The starting design was a 63-residue minibinder against a PIG-L family deacetylase from Bacteroidota.

Target sequence: MEHEGSTGFHSMFDGRSVEVVDHVRNILRSSNEVEVLVGTDSHNHSRHTVYCTAIVLRFKKNGAQVIYRRERAPKVTDLWTRLWGEVERSLNVALLLRGTGEIPVRRIDMDLNSDARFGSHKLHAAAVGYIRSHGYEPHTKPDLLIATWAANLLCNGGVRMHEAPTPLSGTGAT

Starting design: KMKLTLTRQNKDKGYILPVELMKMLQQLLKLSKFMSKKEFKKKVKKYQKIFKKKGFELEIEED

Predicted structure:
Amino acid sequence: MEHEGSTGFHSMFDGRSVEVVDHVRNILRSSNEVEVLVGTDSHNHSRHTVYCTAIVLRFKKNGAQVIYRRERAPKVTDLWTRLWGEVERSLNVALLLRGTGEIPVRRIDMDLNSDARFGSHKLHAAAVGYIRSHGYEPHTKPDLLIATWAANLLCNGGVRMHEAPTPLSGTGAT
Amino acid sequence: KMKLTLTRQNKDKGYILPVELMKMLQQLLKLSKFMSKKEFKKKVKKYQKIFKKKGFELEIEED
């Protein structure tokens, strides 16, 4: 387990760096029935590929806290290679959480289609088997891919996330 | 292409993004490919009240 694998994580709304293992462990200790979900999305630019891996902490009342990491990589033009890169990055984060943090990851969400009408169905079978062999529950289309949704929101740039400034309350707590 | 801004208004440590709002955002981004700018703005306006009730401000960024 490399300590470098635990760097580069940020909180969704304020963008602050977090120590991912300690952060998740603290949340699990302070809250009951939290599921940990992991998923990755990618986006190609002219010279590079951006991968975004999301860790979703899903609370009992169906709320989500999201921690994410964006990674820049040499451009990957082959679709199947890029999709496999997403699978690998999700697995590596899940393994980090399990190994370093002793944090159980519930499932890994993957934006893959099992439908034989799509050319990707062979990749789907390989990815599902690979993820299962590491002890995680694989989720693919048409399942609810909550962690992949989170990764997509943070990866493709269509939504910008902000934290509103705290209104002054008139106390000396500043 | 139109972008969205999502601002979290409540800072209570227990507040997080409801999964239903995340689903709505995903749907908006998917539909944006198939809608005119006018249709997209109308759809976003319908969602803004729902987001506001949950402590989030959803806004459209104009080009």
């Amino acid at each position: 387990m490399e300590h470098e694998g635990s760097t580069g994580f940020h909180s969704m709304f304020d963008g602050r760096s977090v120590e991912v293992v300690d952060h998740v462990r603290n949340i699990l200790r302070s809250s009951n029935e939290v599921e940990v979900l992991v998923g990755t999305d990618s986006h190609n630019h002219s010279r590079h590929t951006v991968y975004c891996t999301a860790i979703v902490l899903r609370f009992k009342k169906n709320g989500a806290q999201v921690i994410y990491r964006r990674e820049r990589a040499p451009k990957v033009t082959d679709l199947w290679t890029r999709l496999w890169g997403e699978v690998e990055r999700s697995l590596n984060v899940a393994l980090l959480l399990r190994g370093t943090g002793e944090i159980p990851v519930r499932r890994i969400d993957m934006d893959l289609n099992s439908d034989a009408r799509f050319g990707s169905h062979k990749l789907h079978a390989a990815a599902v088997g690979y993820i299962r062999s590491h002890g995680y529950e694989p989720h693919t289309k048409p399942d609810l891919l909550i962690a992949t949704w989170a990764a997509n929101l943070l990866c493709n740039g269509g939504v910008r996330m902000h934290e509103a400034p705290t209104p002054l309350s008139g106390t000396g707590a500043t | 292409k139109m972008k969205l801004t999502l601002t979290r208004q409540n800072k209570d440590k227990g507040y997080i993004l409801p999964v239903e709002l995340m689903k709505m955002l995903q749907q908006l981004l998917k539909l944006s490919k198939f809608m005119s700018k006018k249709e997209f703005k109308k759809k976003v306006k319908k969602y803004q009240k729902i987001f506001k009730k949950k402590g989030f401000e959803l806004e459209i960024e104009e080009d």

The binder's first strand ran alongside target residues 158 to 164, joined by backbone hydrogen bonds. A binder loop crossed target Phe13 and residues 59 to 65, and the first helix lay against target Ile146, Trp149 and Leu153. All structures and changes in binding here were predicted, not measured. Each design was made from, and compared with, the best one so far, called the working design.

## Design 1

The binder received valine in place of Lys3, a strand residue grazing target Gly157 and Gly158, and glycine in place of Tyr15, a loop residue without steady contact. Predicted binding was stronger, and this became the working design. Val3 rested against target Arg160, while binder Gly14 gained a backbone hydrogen bond to target Gln65. Valine suits strands and glycine frees a loop to bend, so either may have helped.

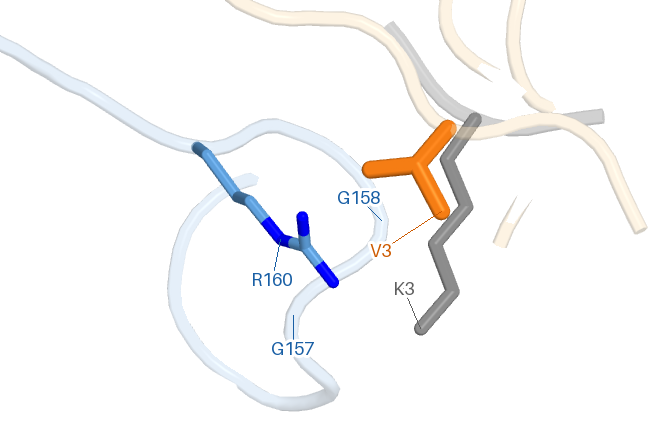
Valine in place of Lys3 near target Gly157, Gly158 and Arg160, with the old side chain gray, the new one orange and target residues blue. Throughout, dashed lines are the polar contacts of just the one model drawn; the text counts only contacts that most of the models share.

## Design 2

Arginine went in place of Lys23, which lay against target Trp149 from the first helix. The edit was predicted to be harmless, but was not kept. Arginine held the same contact, as might be expected of another long, positive side chain beside an aromatic ring.

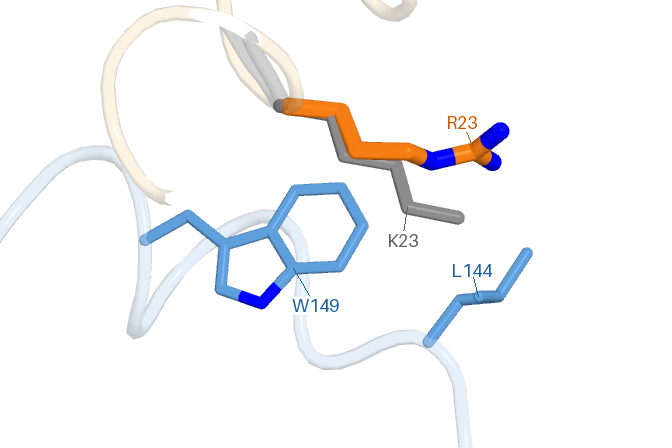
Arginine in place of Lys23, with target Leu144 and Trp149.

## Design 3

This design had serine in place of Leu6, which touched target Phe13 and Met161 from the paired strand, and tyrosine in place of Glu61, the salt-bridge partner of target Arg160. The modelled interaction got much weaker, and the binder could not be placed reliably. Losing the nonpolar contact, the charge pair or both could explain this.

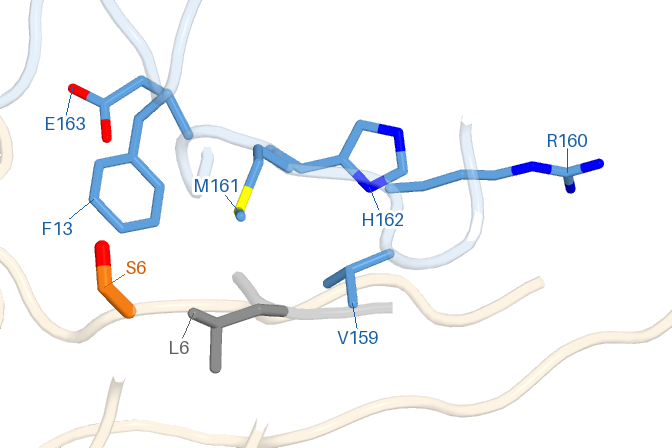
Serine in place of Leu6, laid onto the earlier pose beside target Phe13 and Met161.

## Design 4

The edit was tryptophan in place of Pro18, a loop residue brushing target Asn62 and Gly63. It was computed to be strongly unfavorable. Tryptophan reached target Lys61, Asn62 and Gly63, but binder Ile16 lost target Phe59 and binder Met22 lost target Trp149. Proline's rigidity had probably helped position the loop and helix.

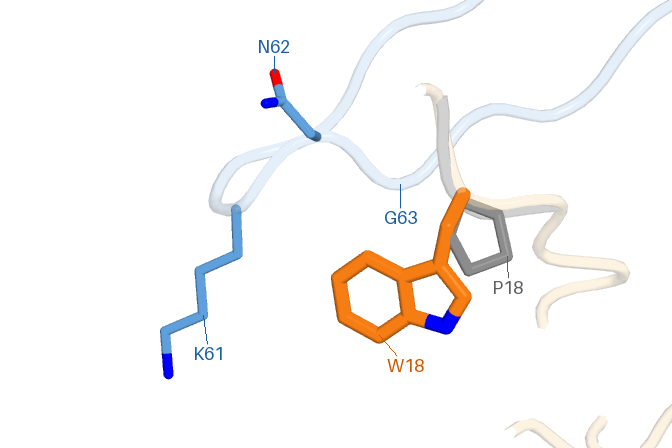
Tryptophan in place of Pro18, with target Lys61, Asn62 and Gly63.

## Design 5

Valine went in place of Thr5, a strand residue against target His162, and threonine in place of Gln26, a helix residue against target Trp149. Predicted binding was about the same, and neither edit was kept. Val5 only skimmed the target, while Thr26 still met Trp149, suggesting that glutamine's length was dispensable.

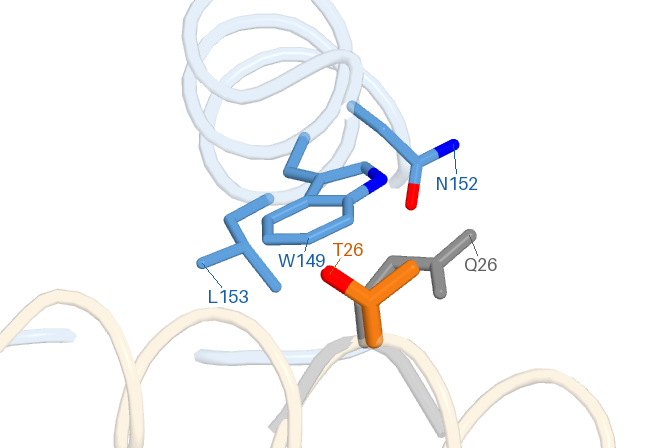
Threonine in place of Gln26, with target Trp149, Asn152 and Leu153.

## Design 6

The binder took glutamine in place of Lys11, whose loop position let it hydrogen-bond to target Thr166. The modelled interaction hardly changed, so the working design stood. Glutamine lost the bond and just grazed target Glu163. That bond was probably worth little because water competes for such polar groups.

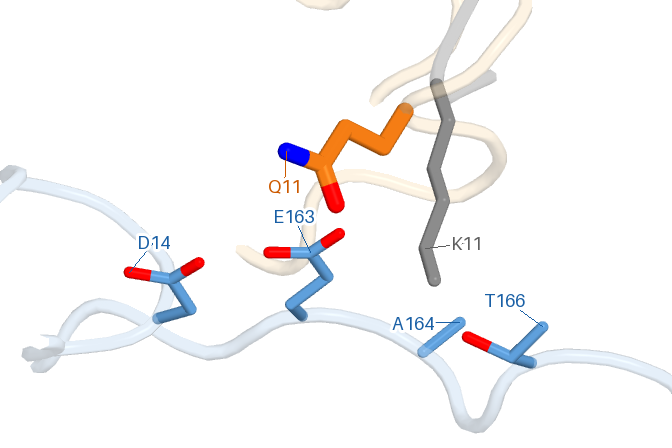
Glutamine in place of Lys11, with target Glu163 and Thr166.

## Design 7

Proline went in place of Leu25, a helix residue against target Leu153, and valine in place of Glu61, which paired with target Arg160. The design was predicted to bind far more weakly, with no dependable pose. Proline tends to break helices and valine cannot form a salt bridge, but their effects could not be separated.

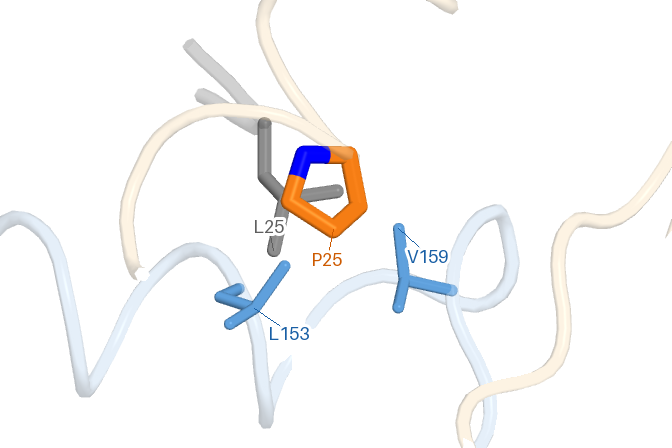
Proline in place of Leu25, with target Leu153 and Val159.

## Design 8

This design put leucine in place of Lys23, beside target Trp149. The edit was predicted to be harmful. Leucine still touched the ring, but binder Met22 lost it, and binder Leu29 lost target Leu153. Since arginine was tolerated, length or positive charge seemed to matter more here than hydrophobicity.

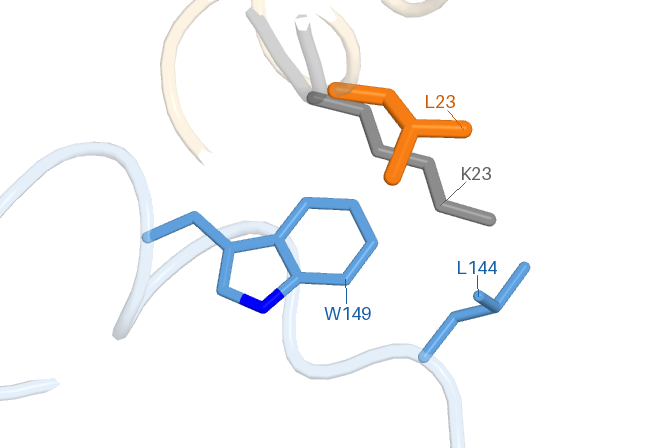
Leucine in place of Lys23, with target Leu144 and Trp149.

## Design 9

Tyrosine went in place of Leu17, a loop residue that touched target Met12 and Phe13 and shared a backbone bond with target Ala64. Predicted binding stayed level, and the edit was not kept. Tyrosine preserved those contacts and added target Met161. However, binder Leu4, Leu6 and Thr7 lost strand contacts, which may have offset the gain.

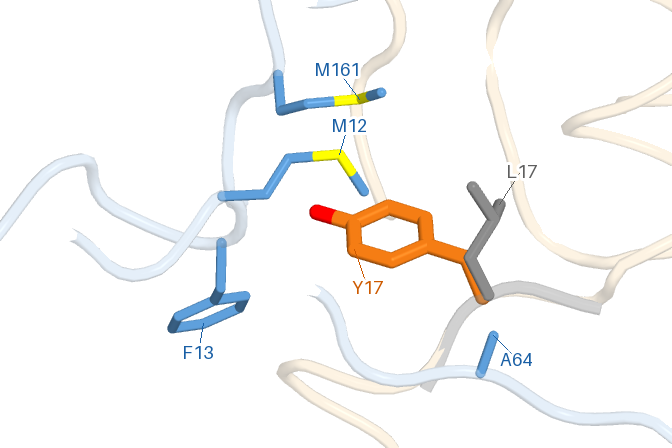
Tyrosine in place of Leu17, with target Met12, Phe13, Ala64 and Met161.

## Design 10

The edits were leucine in place of Gln9, a loop residue grazing target Ala164, and threonine in place of Val19, which began the helix, touching target Ile146 and backbone-bonding to Asn62. Together they were computed to be very unfavorable. Leu9 remained peripheral, while Thr19 kept Ile146 but lost Asn62. A hydroxyl in a nonpolar site was the likelier cause, though it was not tested alone.

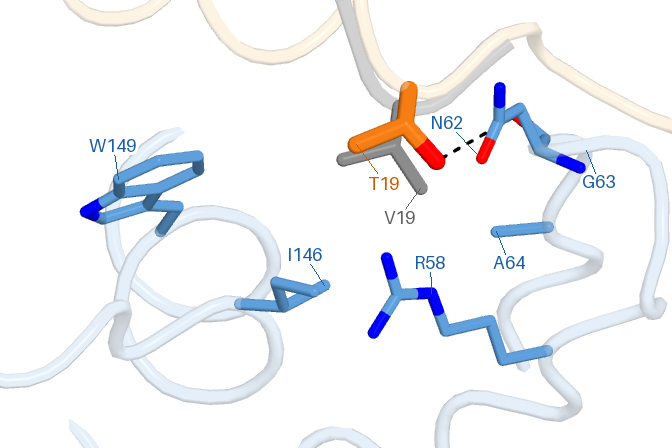
Threonine in place of Val19, with target Asn62, Ile146 and Trp149.

## Design 11

This design combined alanine in place of Leu4, glutamine in place of Leu6 and glutamate in place of Leu17. These leucines had covered target Val159, Phe13 with Met161, and Met12 with Phe13, respectively. Predicted binding was far weaker, and no trustworthy pose emerged. Smaller or polar side chains presumably could not bury that hydrophobic surface.

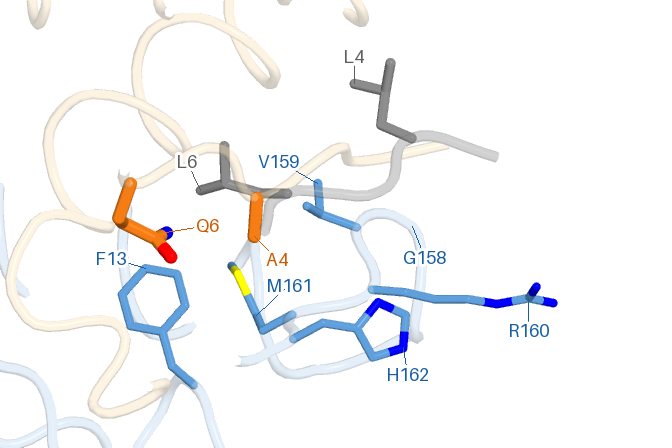
Glutamine in place of Leu6 and alanine in place of Leu4, laid onto the earlier pose beside target Phe13, Val159 and Met161.

## Design 12

Here the only edit was glutamine in place of Leu6, the strand's contact with target Phe13 and Met161. The modelled interaction got weaker. The strand slipped by two residues: binder Met2 took over Leu4's contacts, and Gln6 backbone-bonded to target His162 and Ala164. This suggested that a hydrophobic residue at position 6 held the strands in register.

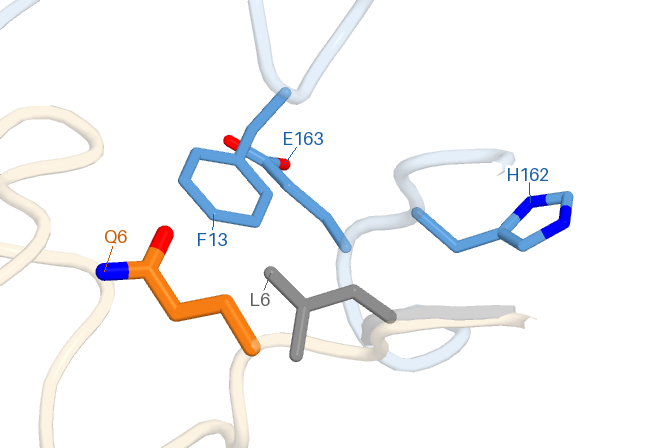
Glutamine in place of Leu6 near target Phe13, His162 and Glu163, with the old binder laid onto the new pose.

## Design 13

Isoleucine went in place of Leu17, the loop residue against target Met12 and Phe13. The result was predicted to bind more tightly and became the working design. Ile17 kept Phe13 and the backbone bond to target Ala64 but left Met12, while binder Met22 shifted from target Trp149 to Leu153. The contacts offered no clear explanation, though isoleucine's branching may have steadied the backbone.

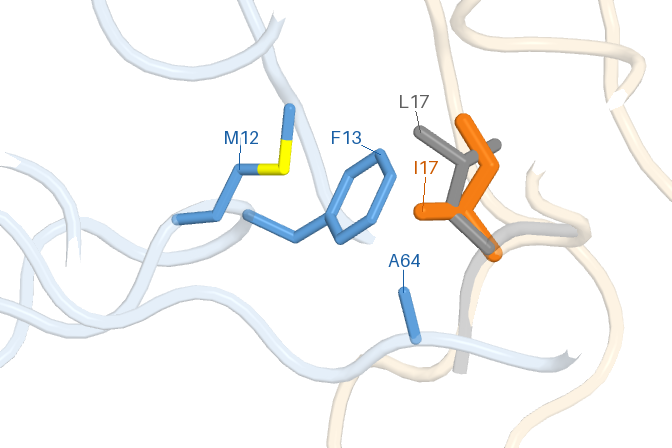
Isoleucine in place of Leu17, with target Met12, Phe13 and Ala64.

## Design 14

The binder received valine in place of Thr5, valine in place of Gln26 and aspartate in place of Lys53. Thr5 had touched target His162 and Gln26 target Trp149, while Lys53, in the second helix, had no steady contact. The set was computed to be favorable and was carried forward. Val26 met both Trp149 and target Leu153, Val5 only brushed the target, and Asp53 stayed clear. Nonpolar packing at position 26 was a plausible reason, but no edit was isolated.

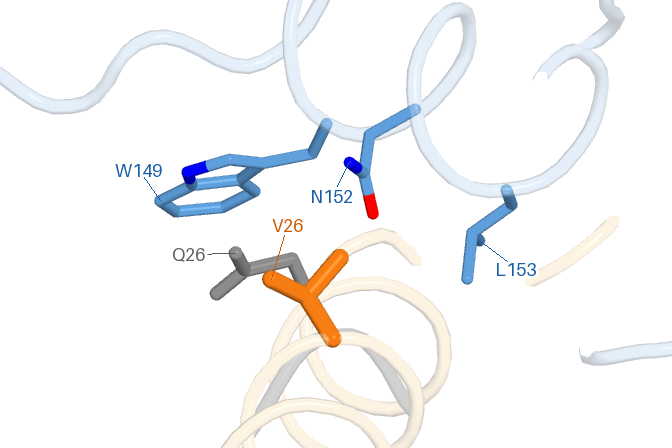
Valine in place of Gln26, with target Trp149, Asn152 and Leu153.

## Design 15

Arginine went in place of Lys23, against target Trp149, and valine in place of Asp63, the last residue, which by now lacked steady contact. The pair was predicted to be harmless and was not kept. Arg23 stayed on the ring and Val63 merely skimmed target Arg160, leaving the interface much as it was.

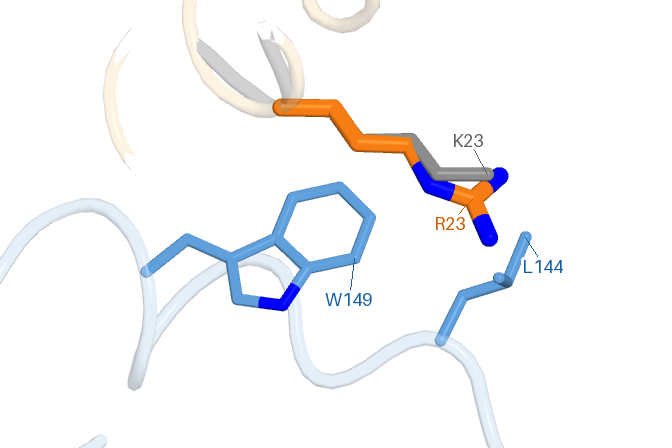
Arginine in place of Lys23, with target Leu144 and Trp149.

## Design 16

The edits were histidine in place of Asp12, tryptophan in place of Val19 and leucine in place of Met22. Asp12 had no steady partner, Val19 met target Asn62 and Ile146, and Met22 met target Ala150 and Leu153. Predicted binding was weaker. His12 grazed the target, Trp19 added target Val56, Arg58 and Ala64, and Leu22 moved to target Val66 and Ile146. Binder Leu25 and Val26 lost Leu153, so the extra bulk may have displaced the helix.

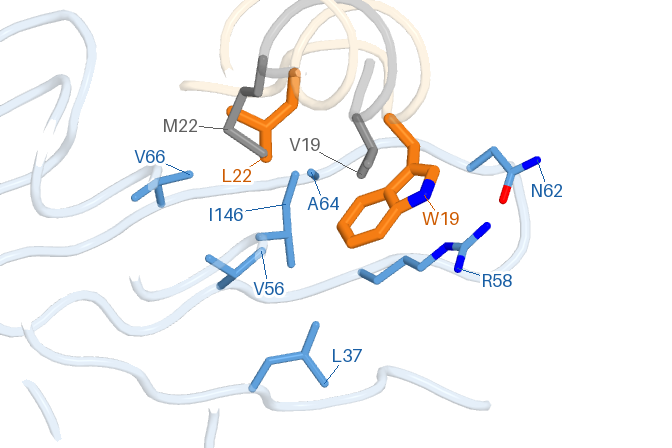
Tryptophan in place of Val19 and leucine in place of Met22, with target Arg58, Asn62, Val66 and Ile146.

## Design 17

Arginine in place of Lys23, next to target Trp149, was tried alone on the newer working design. The modelled interaction was essentially unchanged, and lysine stayed. Arginine held the ring and binder Val19 also reached it, so the two positive residues again looked interchangeable.

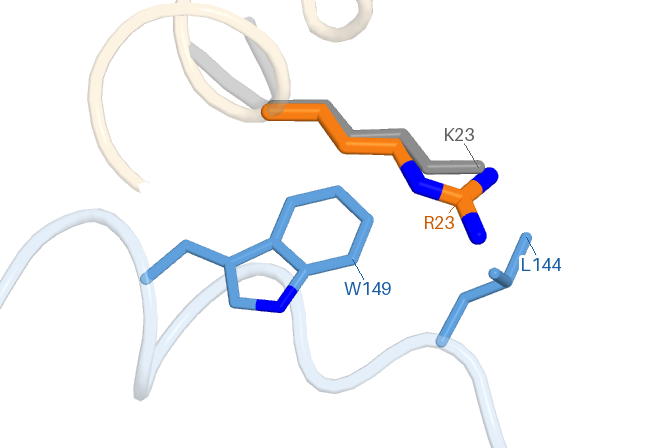
Arginine in place of Lys23, with target Leu144 and Trp149.

## Design 18

This design had leucine in place of Ile17, serine in place of Val19 and valine in place of Leu25. The old residues had touched target Phe13 and Ala64, Asn62 and Ile146, and Leu153, respectively. It was predicted to bind much more weakly. Leu17 regained target Met12 and Val25 added target Val159, but Ser19 lost the Asn62 backbone bond and most of its packing. That loss probably compounded the cost of undoing design 13.

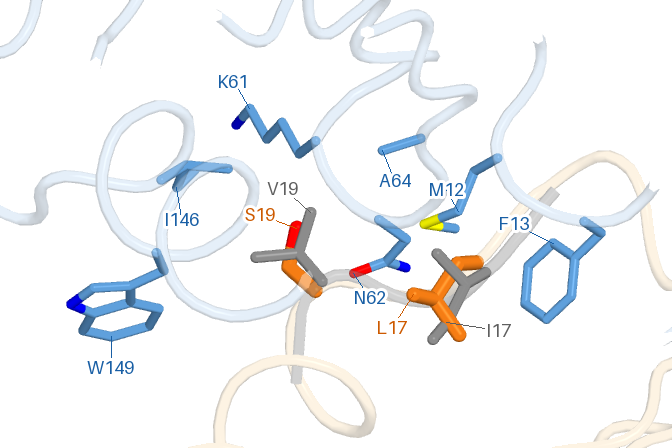
Leucine in place of Ile17 and serine in place of Val19, with target Phe13, Asn62 and Ile146.

## Design 19

Glutamate went in place of Val19, threonine in place of Leu29 and valine in place of Phe56. Val19 had met target Asn62 and Ile146, Leu29 target Gly158 and Val159, and Phe56, on the second strand, target Phe13. The modelled interaction got far weaker. Glu19 left its site for a salt bridge with target Arg58, Thr29 touched only lightly, and Val56 lost contact. Binder Arg8 also lost its salt bridge to target Glu163. The new charge pair apparently could not replace so much packing.

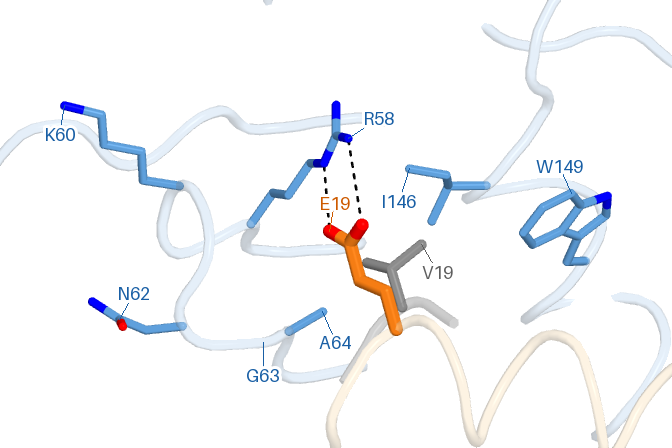
Glutamate in place of Val19, with target Arg58, Asn62 and Ile146.

## What the predictions favored

Design 14 was the best overall, with a confidently modelled interface and far stronger predicted binding than the start. It carried Val3, Val5, Gly15, Ile17, Val26 and Asp53.

Final design: KMVLVLTRQNKDKGGIIPVELMKMLVQLLKLSKFMSKKEFKKKVKKYQKIFKDKGFELEIEED

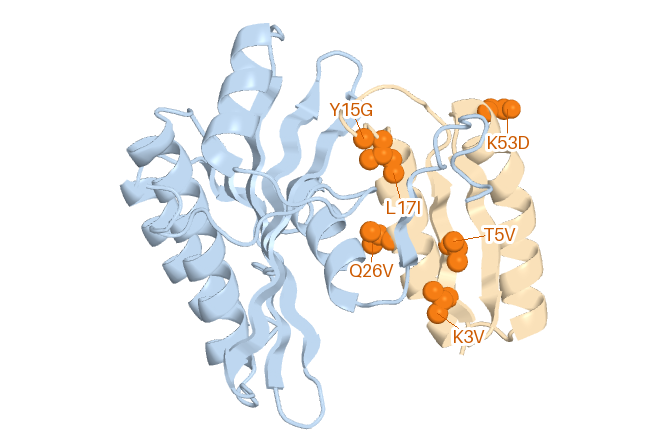
The final complex, with the target pale blue, the binder pale orange and side chains that differ from the start as orange spheres.

The predictions favored a binder strand paired with target residues 158 to 164, with hydrophobic Leu4 and Leu6 and salt bridges from binder Arg8 and Glu61 to target Glu163 and Arg160. Binder Leu6, Ile17 and Phe56 covered target Phe13, and the loop did best with isoleucine at 17 and proline at 18.

On the binder's helix, they favored compact, nonpolar valine at 19, lysine or arginine at 23 against target Trp149, and nonpolar residues at 22, 25, 26 and 29 around target Leu153 and Val159, though the evidence for all but position 23 came from combined edits. They disfavored polar residues at 6 and 19, tryptophan at 18 or 19, leucine at 23 and, less certainly, proline inside the helix or loss of Glu61.